The starting design is an antibody Fv, a paired heavy and light variable domain, set against a YceD family protein from Streptococcus. Every effect on binding described here, like every structure, comes from computer prediction rather than experiment.

Target: MKLNIQEIRKQSEGLNFEQTLDLVDDLRARNQEILDVKDILAVGKVQYEDRMYFLDYQLSYTIVLASSRSMEPVELVESYPVTEVFMEGATNHLNQEIVDDDLVLPIENGALDLAESVSDNILL

Starting design: VH: EVQLVQSGAEVKKPGASVKVSCKASGYPRGMPIAHWVRQAPGQGLEWMGRIVIASGTTNYAQKFQGRVTMTRDTSISTAYMELSRLRSDDTAVYYCARNSLDYWGQGTLVTVSS VL: QSVLTQPPSVSEAPRQRVTISCSGSSSIIGGNQVHWYQQLPGKAPKLLIYYVNYRPAGVSDRFSGSKSGTSASLAISGLQSEDEADYYCAAVDPSLKSAVFGGGTKLTVL

Backbone model:
Amino acid sequence: MKLNIQEIRKQSEGLNFEQTLDLVDDLRARNQEILDVKDILAVGKVQYEDRMYFLDYQLSYTIVLASSRSMEPVELVESYPVTEVFMEGATNHLNQEIVDDDLVLPIENGALDLAESVSDNILL
Amino acid sequence: EVQLVQSGAEVKKPGASVKVSCKASGYPRGMPIAHWVRQAPGQGLEWMGRIVIASGTTNYAQKFQGRVTMTRDTSISTAYMELSRLRSDDTAVYYCARNSLDYWGQGTLVTVSS
Amino acid sequence: QSVLTQPPSVSEAPRQRVTISCSGSSSIIGGNQVHWYQQLPGKAPKLLIYYVNYRPAGVSDRFSGSKSGTSASLAISGLQSEDEADYYCAAVDPSLKSAVFGGGTKLTVL
């Protein structure tokens, strides 16, 4: 799901979202220990202020991980807030798919990619 | 582990300034926003302001306009809060908190006495 | 003169349920993120409830939150002596440019 920056700018109170996502195939391709990711839910708001886009949401999901030492998969229920700041014209380094320690994120194709944000946070 | 570690306790005289630091560590996603919140002895929590770390953009509570300055040093993942023209009713524990106020530092006691 | 009003104290017997109210305006409660914090004596506040009713991993399911109109509520079931603390609601601007705290509520478990 993508959040269009023009739509965000129109909303003086911000753009609310409540989004279920199905990302298991992409996540498993990126981490071989992931067996399943269920009930992915992102609830929050994105607001434009002073040339920046503030993405703030609650992220919840159930993740099932392989255990190389155990004969049983490990199932974890996760729930935590995510905060990310985007800026038009911010330079991103080549091949930066997960942003550790970056304080602002670039905007590509006039939209914020919520699915990418969620995927990157699950993989952390 | 995710940690916000603040500088140590300070004793100041009225009219002086104090600068408190807050260093973030163990954050895979970093700390894009730092808030400062204080608590006078026996009182509630009082939001002072916040800084967007990358841009340095600040927003202060009206009560502290003109007395508070929030800065940062991105190279060491550290936010700063400076409060000037101290008076005895500025005696409080000063906390930093990140982002949506989800993690908090341990607090810094600032005592203002003559 | 907090824009979010909490009762100064509440008390209830062990194993019972208590609610703590947080009253404001529809613009403050409805227009902002509402969070709850627990502050044990001598400790920093700890996030208890995020975005009205979401519980971070590691917070007991005895804690729950809700919102209605101009008010938010924190409920604590199965009260234990270790729940004795100060509890704060907060309204946080969605762009994280400002926040306001309620006056706090001291919980006593009798």

Numbering is sequential along each chain. Binder residues are marked heavy or light, and unmarked residues are the target's. The heavy loops cover Met52, Phe54, Val85 and Leu103, while the light chain lies across strands carrying Val43, Glu49, Asp56 and Ser79. Each design is built on, and compared with, the best so far, called the baseline.

Q: Light Pro56, in CDR-L2, grazes Ser79. Could leucine in its place cost the binder some grip?

A: No, the predicted grip tightens, and this becomes the baseline. Leucine also brushes Pro81, so its longer hydrophobic side chain may help cover that ring.

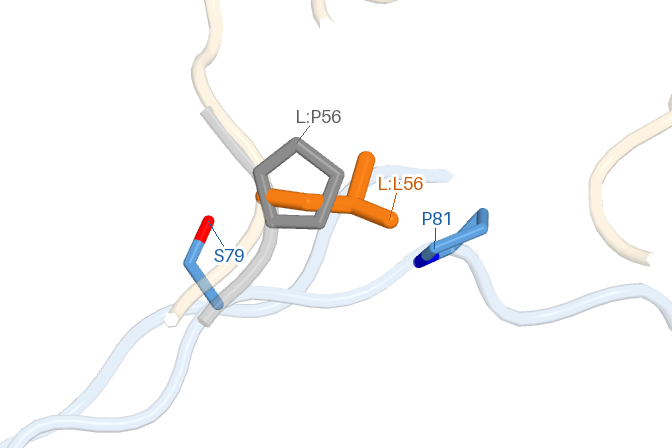
Leucine in place of light Pro56 near Ser79 and Pro81, with the old side chain gray, the new one orange and target residues blue. The close-ups each come from a single predicted structure, whose polar contacts are dashed; the description keeps to bonds found in a majority of the models.

Q: Heavy Met31 skims Leu103, light Leu96 rests on Thr83, and light Asn32 and light Val92 have no steady partner. What are tyrosine, phenylalanine, isoleucine and glycine, respectively, likely to do to binding?

A: Likely enhance it, so all four are kept. Light Ile32 settles against Gly44, and heavy Tyr31 grazes Asp101 and Leu103, while the other two make no lasting contact. Added hydrophobic contact may help, but no single change can be credited.

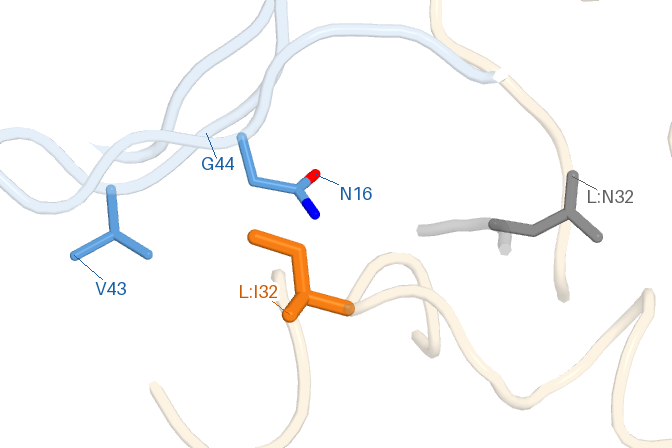
Isoleucine in place of light Asn32 near Asn16, Val43 and Gly44, with the old binder laid onto the new pose.

Q: Light Tyr54 covers Leu41, Val43 and Gln58, and light Pro94 meets Lys45, Gln47 and Asp56. Choose a label for glutamine and phenylalanine in their respective places: beneficial, detrimental or neutral.

A: Detrimental, by prediction. Light Phe94 adds Phe54, but light Gln54 keeps only Gln58. Uncovering hydrophobic Leu41 and Val43 may outweigh the gain.

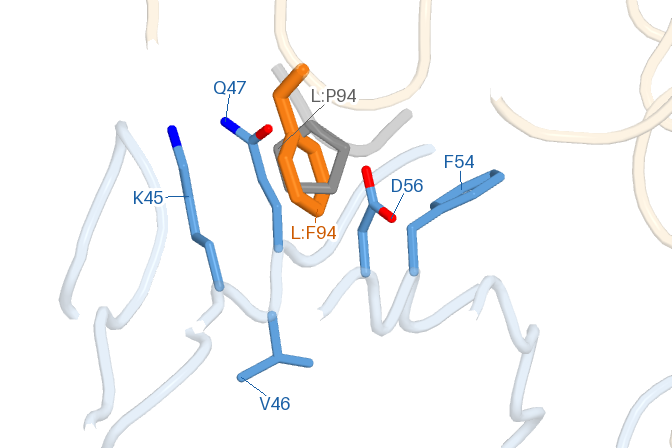
Phenylalanine in place of light Pro94 near Lys45, Gln47, Phe54 and Asp56.

Q: Light Tyr51 lies against Val43, Gly44, Asp56 and Tyr57, hydrogen-bonding to Asp56. How would you rate asparagine in its place?

A: Neutral, most likely, so the baseline stays. Asparagine loses these contacts, but light Asp93 pairs with Lys45 and light Ser95 bonds to Asp56, perhaps compensating.

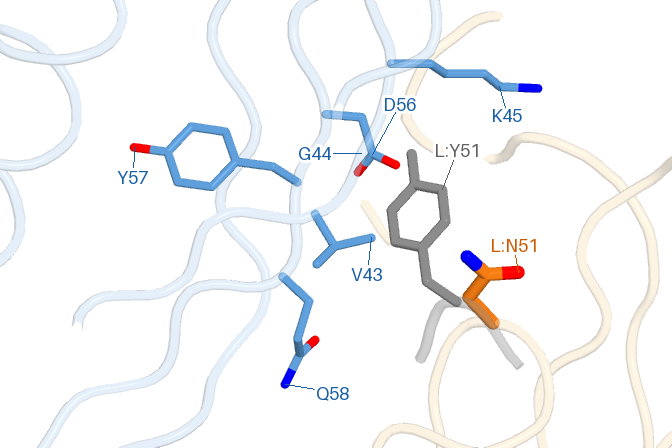
Asparagine in place of light Tyr51 near Val43, Gly44, Asp56 and Tyr57.

Q: Heavy Pro32 sits on Thr83 and Val85, and light Pro94 on Lys45, Gln47 and Asp56. Could phenylalanine and histidine, respectively, weaken the grip?

A: Yes, the predicted grip loosens greatly, and the binder finds no reliable position. Losing the rigid prolines may disturb the loops, or the larger rings may not fit.

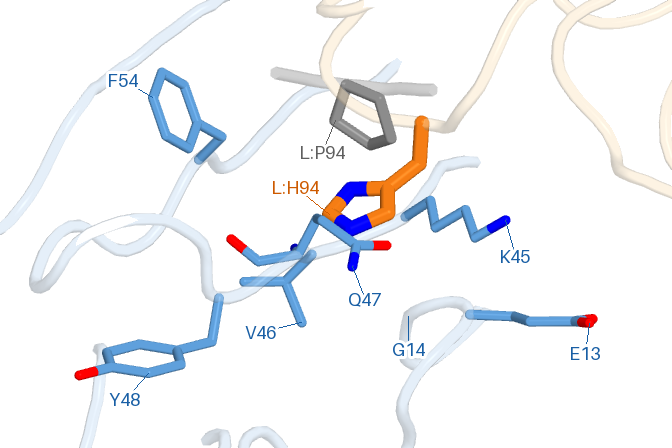
Histidine in place of light Pro94, laid onto the baseline's pose near Lys45, Gln47 and Phe54.

Q: Heavy Asp102, in CDR-H3, touches Pro81. What is tyrosine in its place likely to do?

A: Likely nothing, and it is not kept. The ring reaches Tyr80 as well as Pro81, but light Ile32 and light Pro94 lose contacts, possibly cancelling the gain.

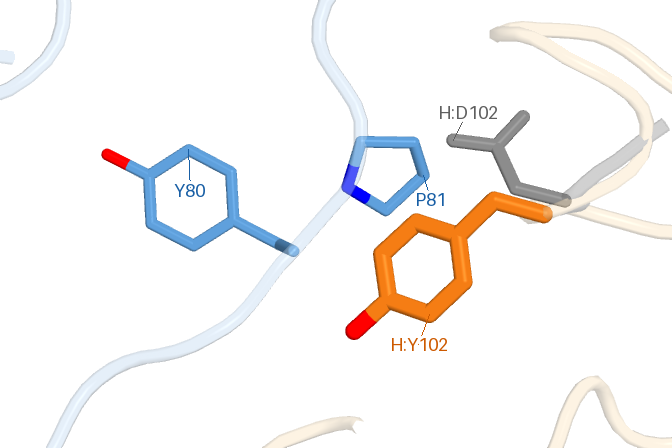
Tyrosine in place of heavy Asp102 beside Tyr80 and Pro81.

Q: Heavy Tyr31 grazes Asp101 and Leu103, and heavy Thr57 grazes Asp50. Light Tyr50, in the framework, bonds to Asp56 and covers Gln58 and Pro81, while light Ser95 meets Glu49 and Phe54. Are lysine, arginine, glutamine and tyrosine, in that order, beneficial, detrimental or neutral?

A: Strongly detrimental in the prediction, which yields no trustworthy pose. Losing the light Tyr50 ring or crowding light position 95 could be responsible, but the changes cannot be separated.

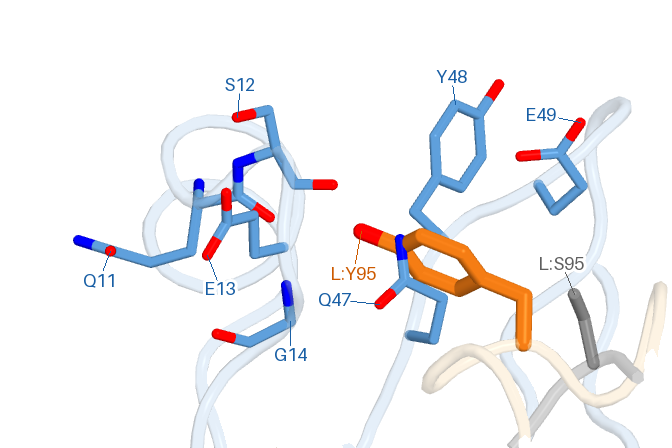
Tyrosine in place of light Ser95, laid onto the baseline's pose near Gln47, Tyr48 and Glu49.

Q: Light Ala57 touches Glu78 and shares a backbone hydrogen bond with Ser79, and light Ser95 still meets Glu49 and Phe54. Rate lysine and glycine in their respective places.

A: Beneficial, most likely, and both enter the baseline. Lysine keeps the backbone bond and adds a salt bridge to Glu78. Glycine makes only glancing contact but may free room, since light Phe96 now reaches Gln47 and Glu49. Either change could account for the gain.

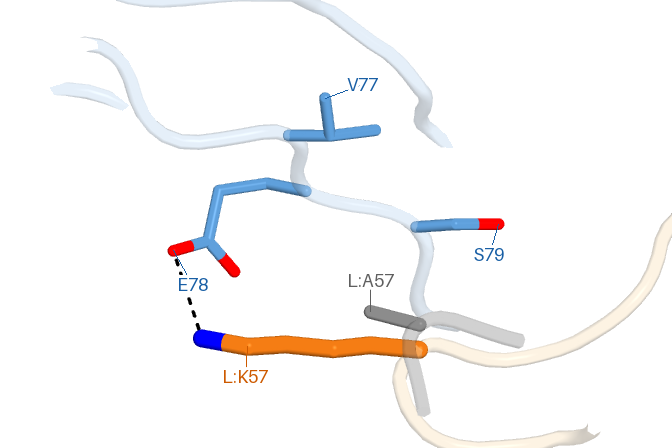
Lysine in place of light Ala57 near Val77, Glu78 and Ser79.

Q: Heavy Pro32 rests on Thr83 and Val85, and light Phe96 on Gln47, Glu49 and Phe54. Could glutamate and tryptophan, respectively, cost some grip?

A: Yes, the modelled grip loosens. The pose shifts, tryptophan only skims Asp56, and glutamate bonds to Val85's backbone while lying against Glu84. Like charges side by side, or the lost phenylalanine contacts, may be the cost.

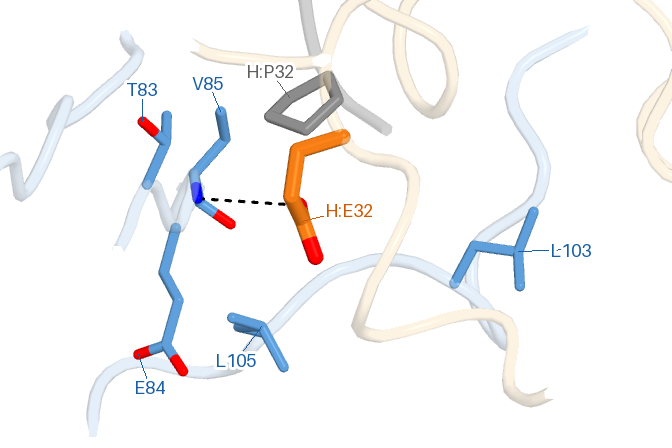
Glutamate in place of heavy Pro32 near Thr83, Glu84 and Val85.

Q: Heavy Asp102 touches Pro81, and light Tyr51 bonds to Asp56 while covering Val43, Gly44 and Tyr57. What are glycine and leucine, respectively, likely to do to binding?

A: Likely diminish it. Glycine leaves Pro81, and leucine retains only Val43. Since asparagine was tolerated at light position 51, losing that tyrosine is probably not the whole explanation.

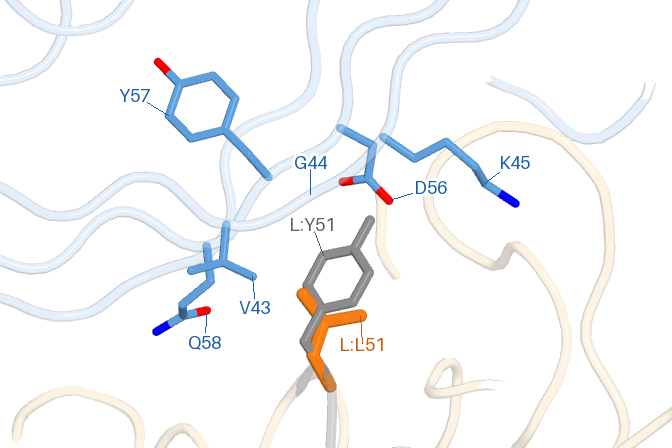
Leucine in place of light Tyr51 near Val43, Gly44, Asp56 and Tyr57.

Q: Light Lys97, in CDR-L3, forms a salt bridge with Glu49. Which label suits tyrosine in its place: beneficial, detrimental or neutral?

A: Detrimental, as computed. Tyrosine still touches Glu49 but is uncharged, so the missing salt bridge is the likely cause.

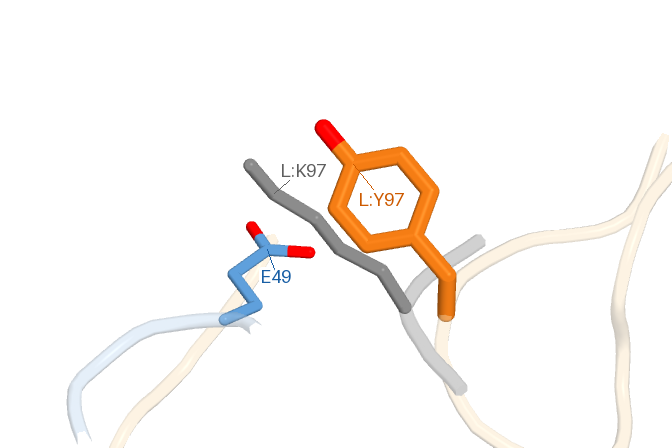
Tyrosine in place of light Lys97 beside Glu49.

Q: Heavy Ser100 brushes Asp56, Pro81 and Thr83, and light Tyr54 covers Leu41, Val43 and Gln58. Rate glycine and glutamate in their respective places.

A: Very harmful, most likely, with no dependable pose. Glutamate would put a charge against a hydrophobic patch, and glycine may make CDR-H3 too flexible.

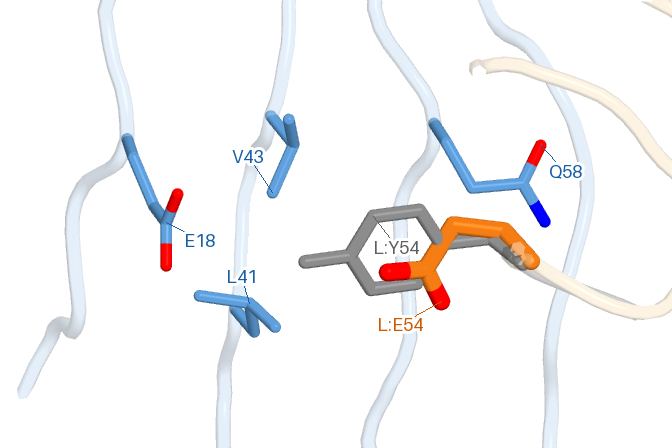
Glutamate in place of light Tyr54, laid onto the baseline's pose near Glu18, Leu41, Val43 and Gln58.

Q: Heavy Gly30 just reaches the target's Asp102. Could serine in its place loosen the grip?

A: No, the predicted grip stays about as before, and so does the baseline. Serine skims Thr83 instead, suggesting that this position contributes little directly.

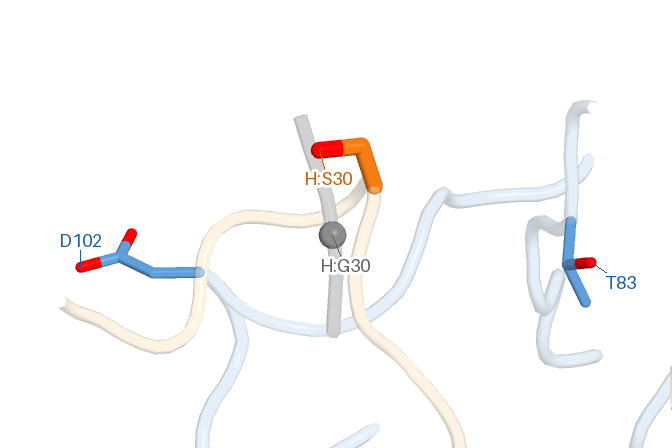
Serine in place of heavy Gly30 near the target's Thr83 and Asp102.

Q: Light Asp93 pairs with Lys45 and touches Gln47, and light Lys97 pairs with Glu49. What are asparagine and arginine, respectively, likely to do to binding?

A: Likely diminish it sharply, leaving the binder's placement uncertain. Asparagine removes the charge facing Lys45, while arginine stays positive but changes shape. Either could be responsible.

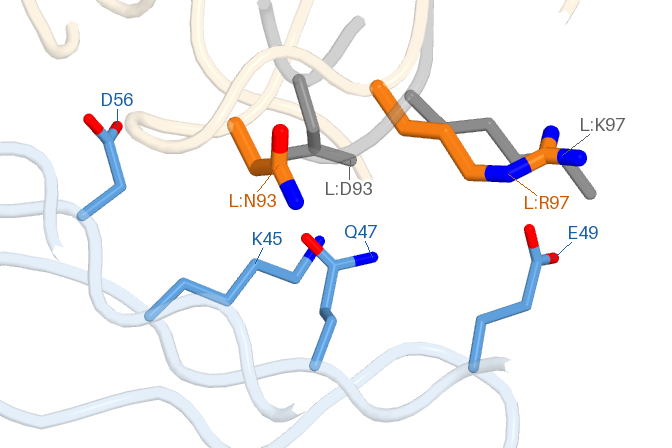
Asparagine in place of light Asp93 and arginine in place of light Lys97, laid onto the baseline's pose near Lys45, Gln47 and Glu49.

Q: Light Tyr54 covers Leu41, Val43 and Gln58, and light Lys57 pairs with Glu78. Choose a label for leucine and alanine in their respective places: beneficial, detrimental or neutral.

A: Strongly detrimental, by prediction. The pose shifts, leucine holds only Gln58, and alanine keeps the Ser79 backbone bond without the salt bridge. Earlier baselines managed with this alanine, so the lost tyrosine probably contributes.

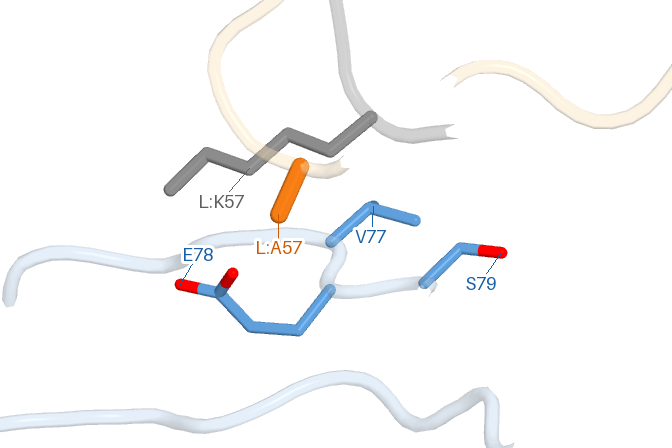
Alanine in place of light Lys57 near Val77, Glu78 and Ser79.

Q: Heavy Tyr31 makes glancing contact with Leu103. How would you rate isoleucine in its place?

A: Neutral, most likely, and it is not adopted. Isoleucine touches Leu103 just as lightly, so the ring seems dispensable.

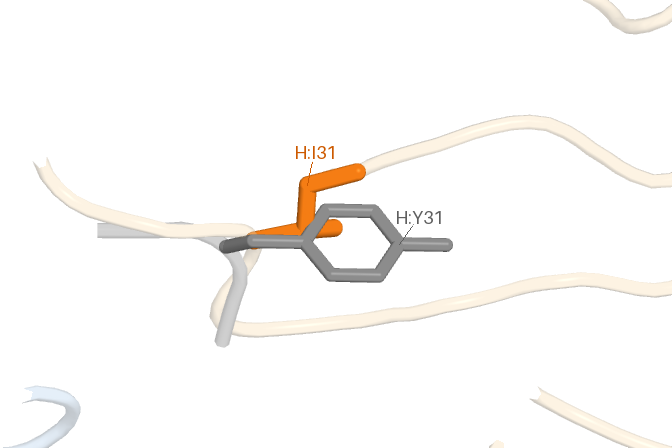
Isoleucine in place of heavy Tyr31, with no target residue close enough to be drawn.

Q: Heavy Asn99, in CDR-H3, rests against Thr83. Could glutamine in its place cost some grip?

A: Yes, the predicted grip loosens greatly. Glutamine keeps that contact and adds a hydrogen bond to Thr83's backbone, while heavy Ala54 leaves Val104. The contacts do not explain so large a drop.

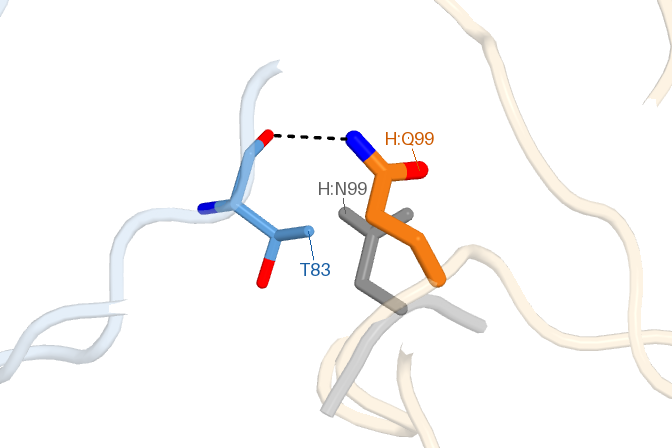
Glutamine in place of heavy Asn99 beside Thr83.

The best design is therefore the standing baseline, carrying heavy Tyr31 and light Ile32, Leu56, Lys57, Gly92, Gly95 and Phe96. It is predicted to bind far better than the start, with a confidently modelled interface.

Final design: VH: EVQLVQSGAEVKKPGASVKVSCKASGYPRGYPIAHWVRQAPGQGLEWMGRIVIASGTTNYAQKFQGRVTMTRDTSISTAYMELSRLRSDDTAVYYCARNSLDYWGQGTLVTVSS VL: QSVLTQPPSVSEAPRQRVTISCSGSSSIIGGIQVHWYQQLPGKAPKLLIYYVNYRLKGVSDRFSGSKSGTSASLAISGLQSEDEADYYCAAGDPGFKSAVFGGGTKLTVL

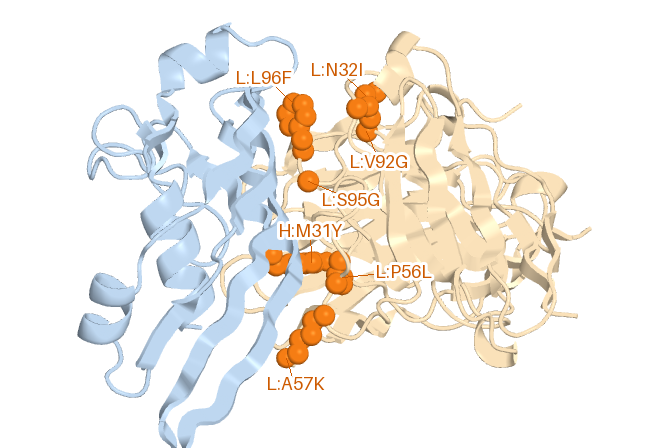
The final complex, with the target pale blue, the binder pale orange and side chains that differ from the start as orange spheres.

Against this target, the predictions favor complementary charges on the light chain: lysine at 97 for Glu49 and, on evidence from paired changes, lysine at 57 for Glu78 and aspartate at 93 for Lys45. They favor tyrosine at light 54 over Leu41 and Val43, leucine at light 56 beside Pro81, and asparagine at heavy 99 against Thr83. The best model also uses light Tyr50 at Asp56, light Phe96 at Phe54, heavy Arg29 at Glu84 and Asp120, and the hydrophobic residues of CDR-H2 over Met52, Leu103 and Val104.

Heavy positions 30, 31 and 102 and light 51 each tolerate the single change tried there. The predictions argue against removing the light chain's charge pairs or lengthening heavy Asn99. They also disfavor every design that replaces light Tyr54, heavy Pro32 or light Pro94, though those changes always come with others.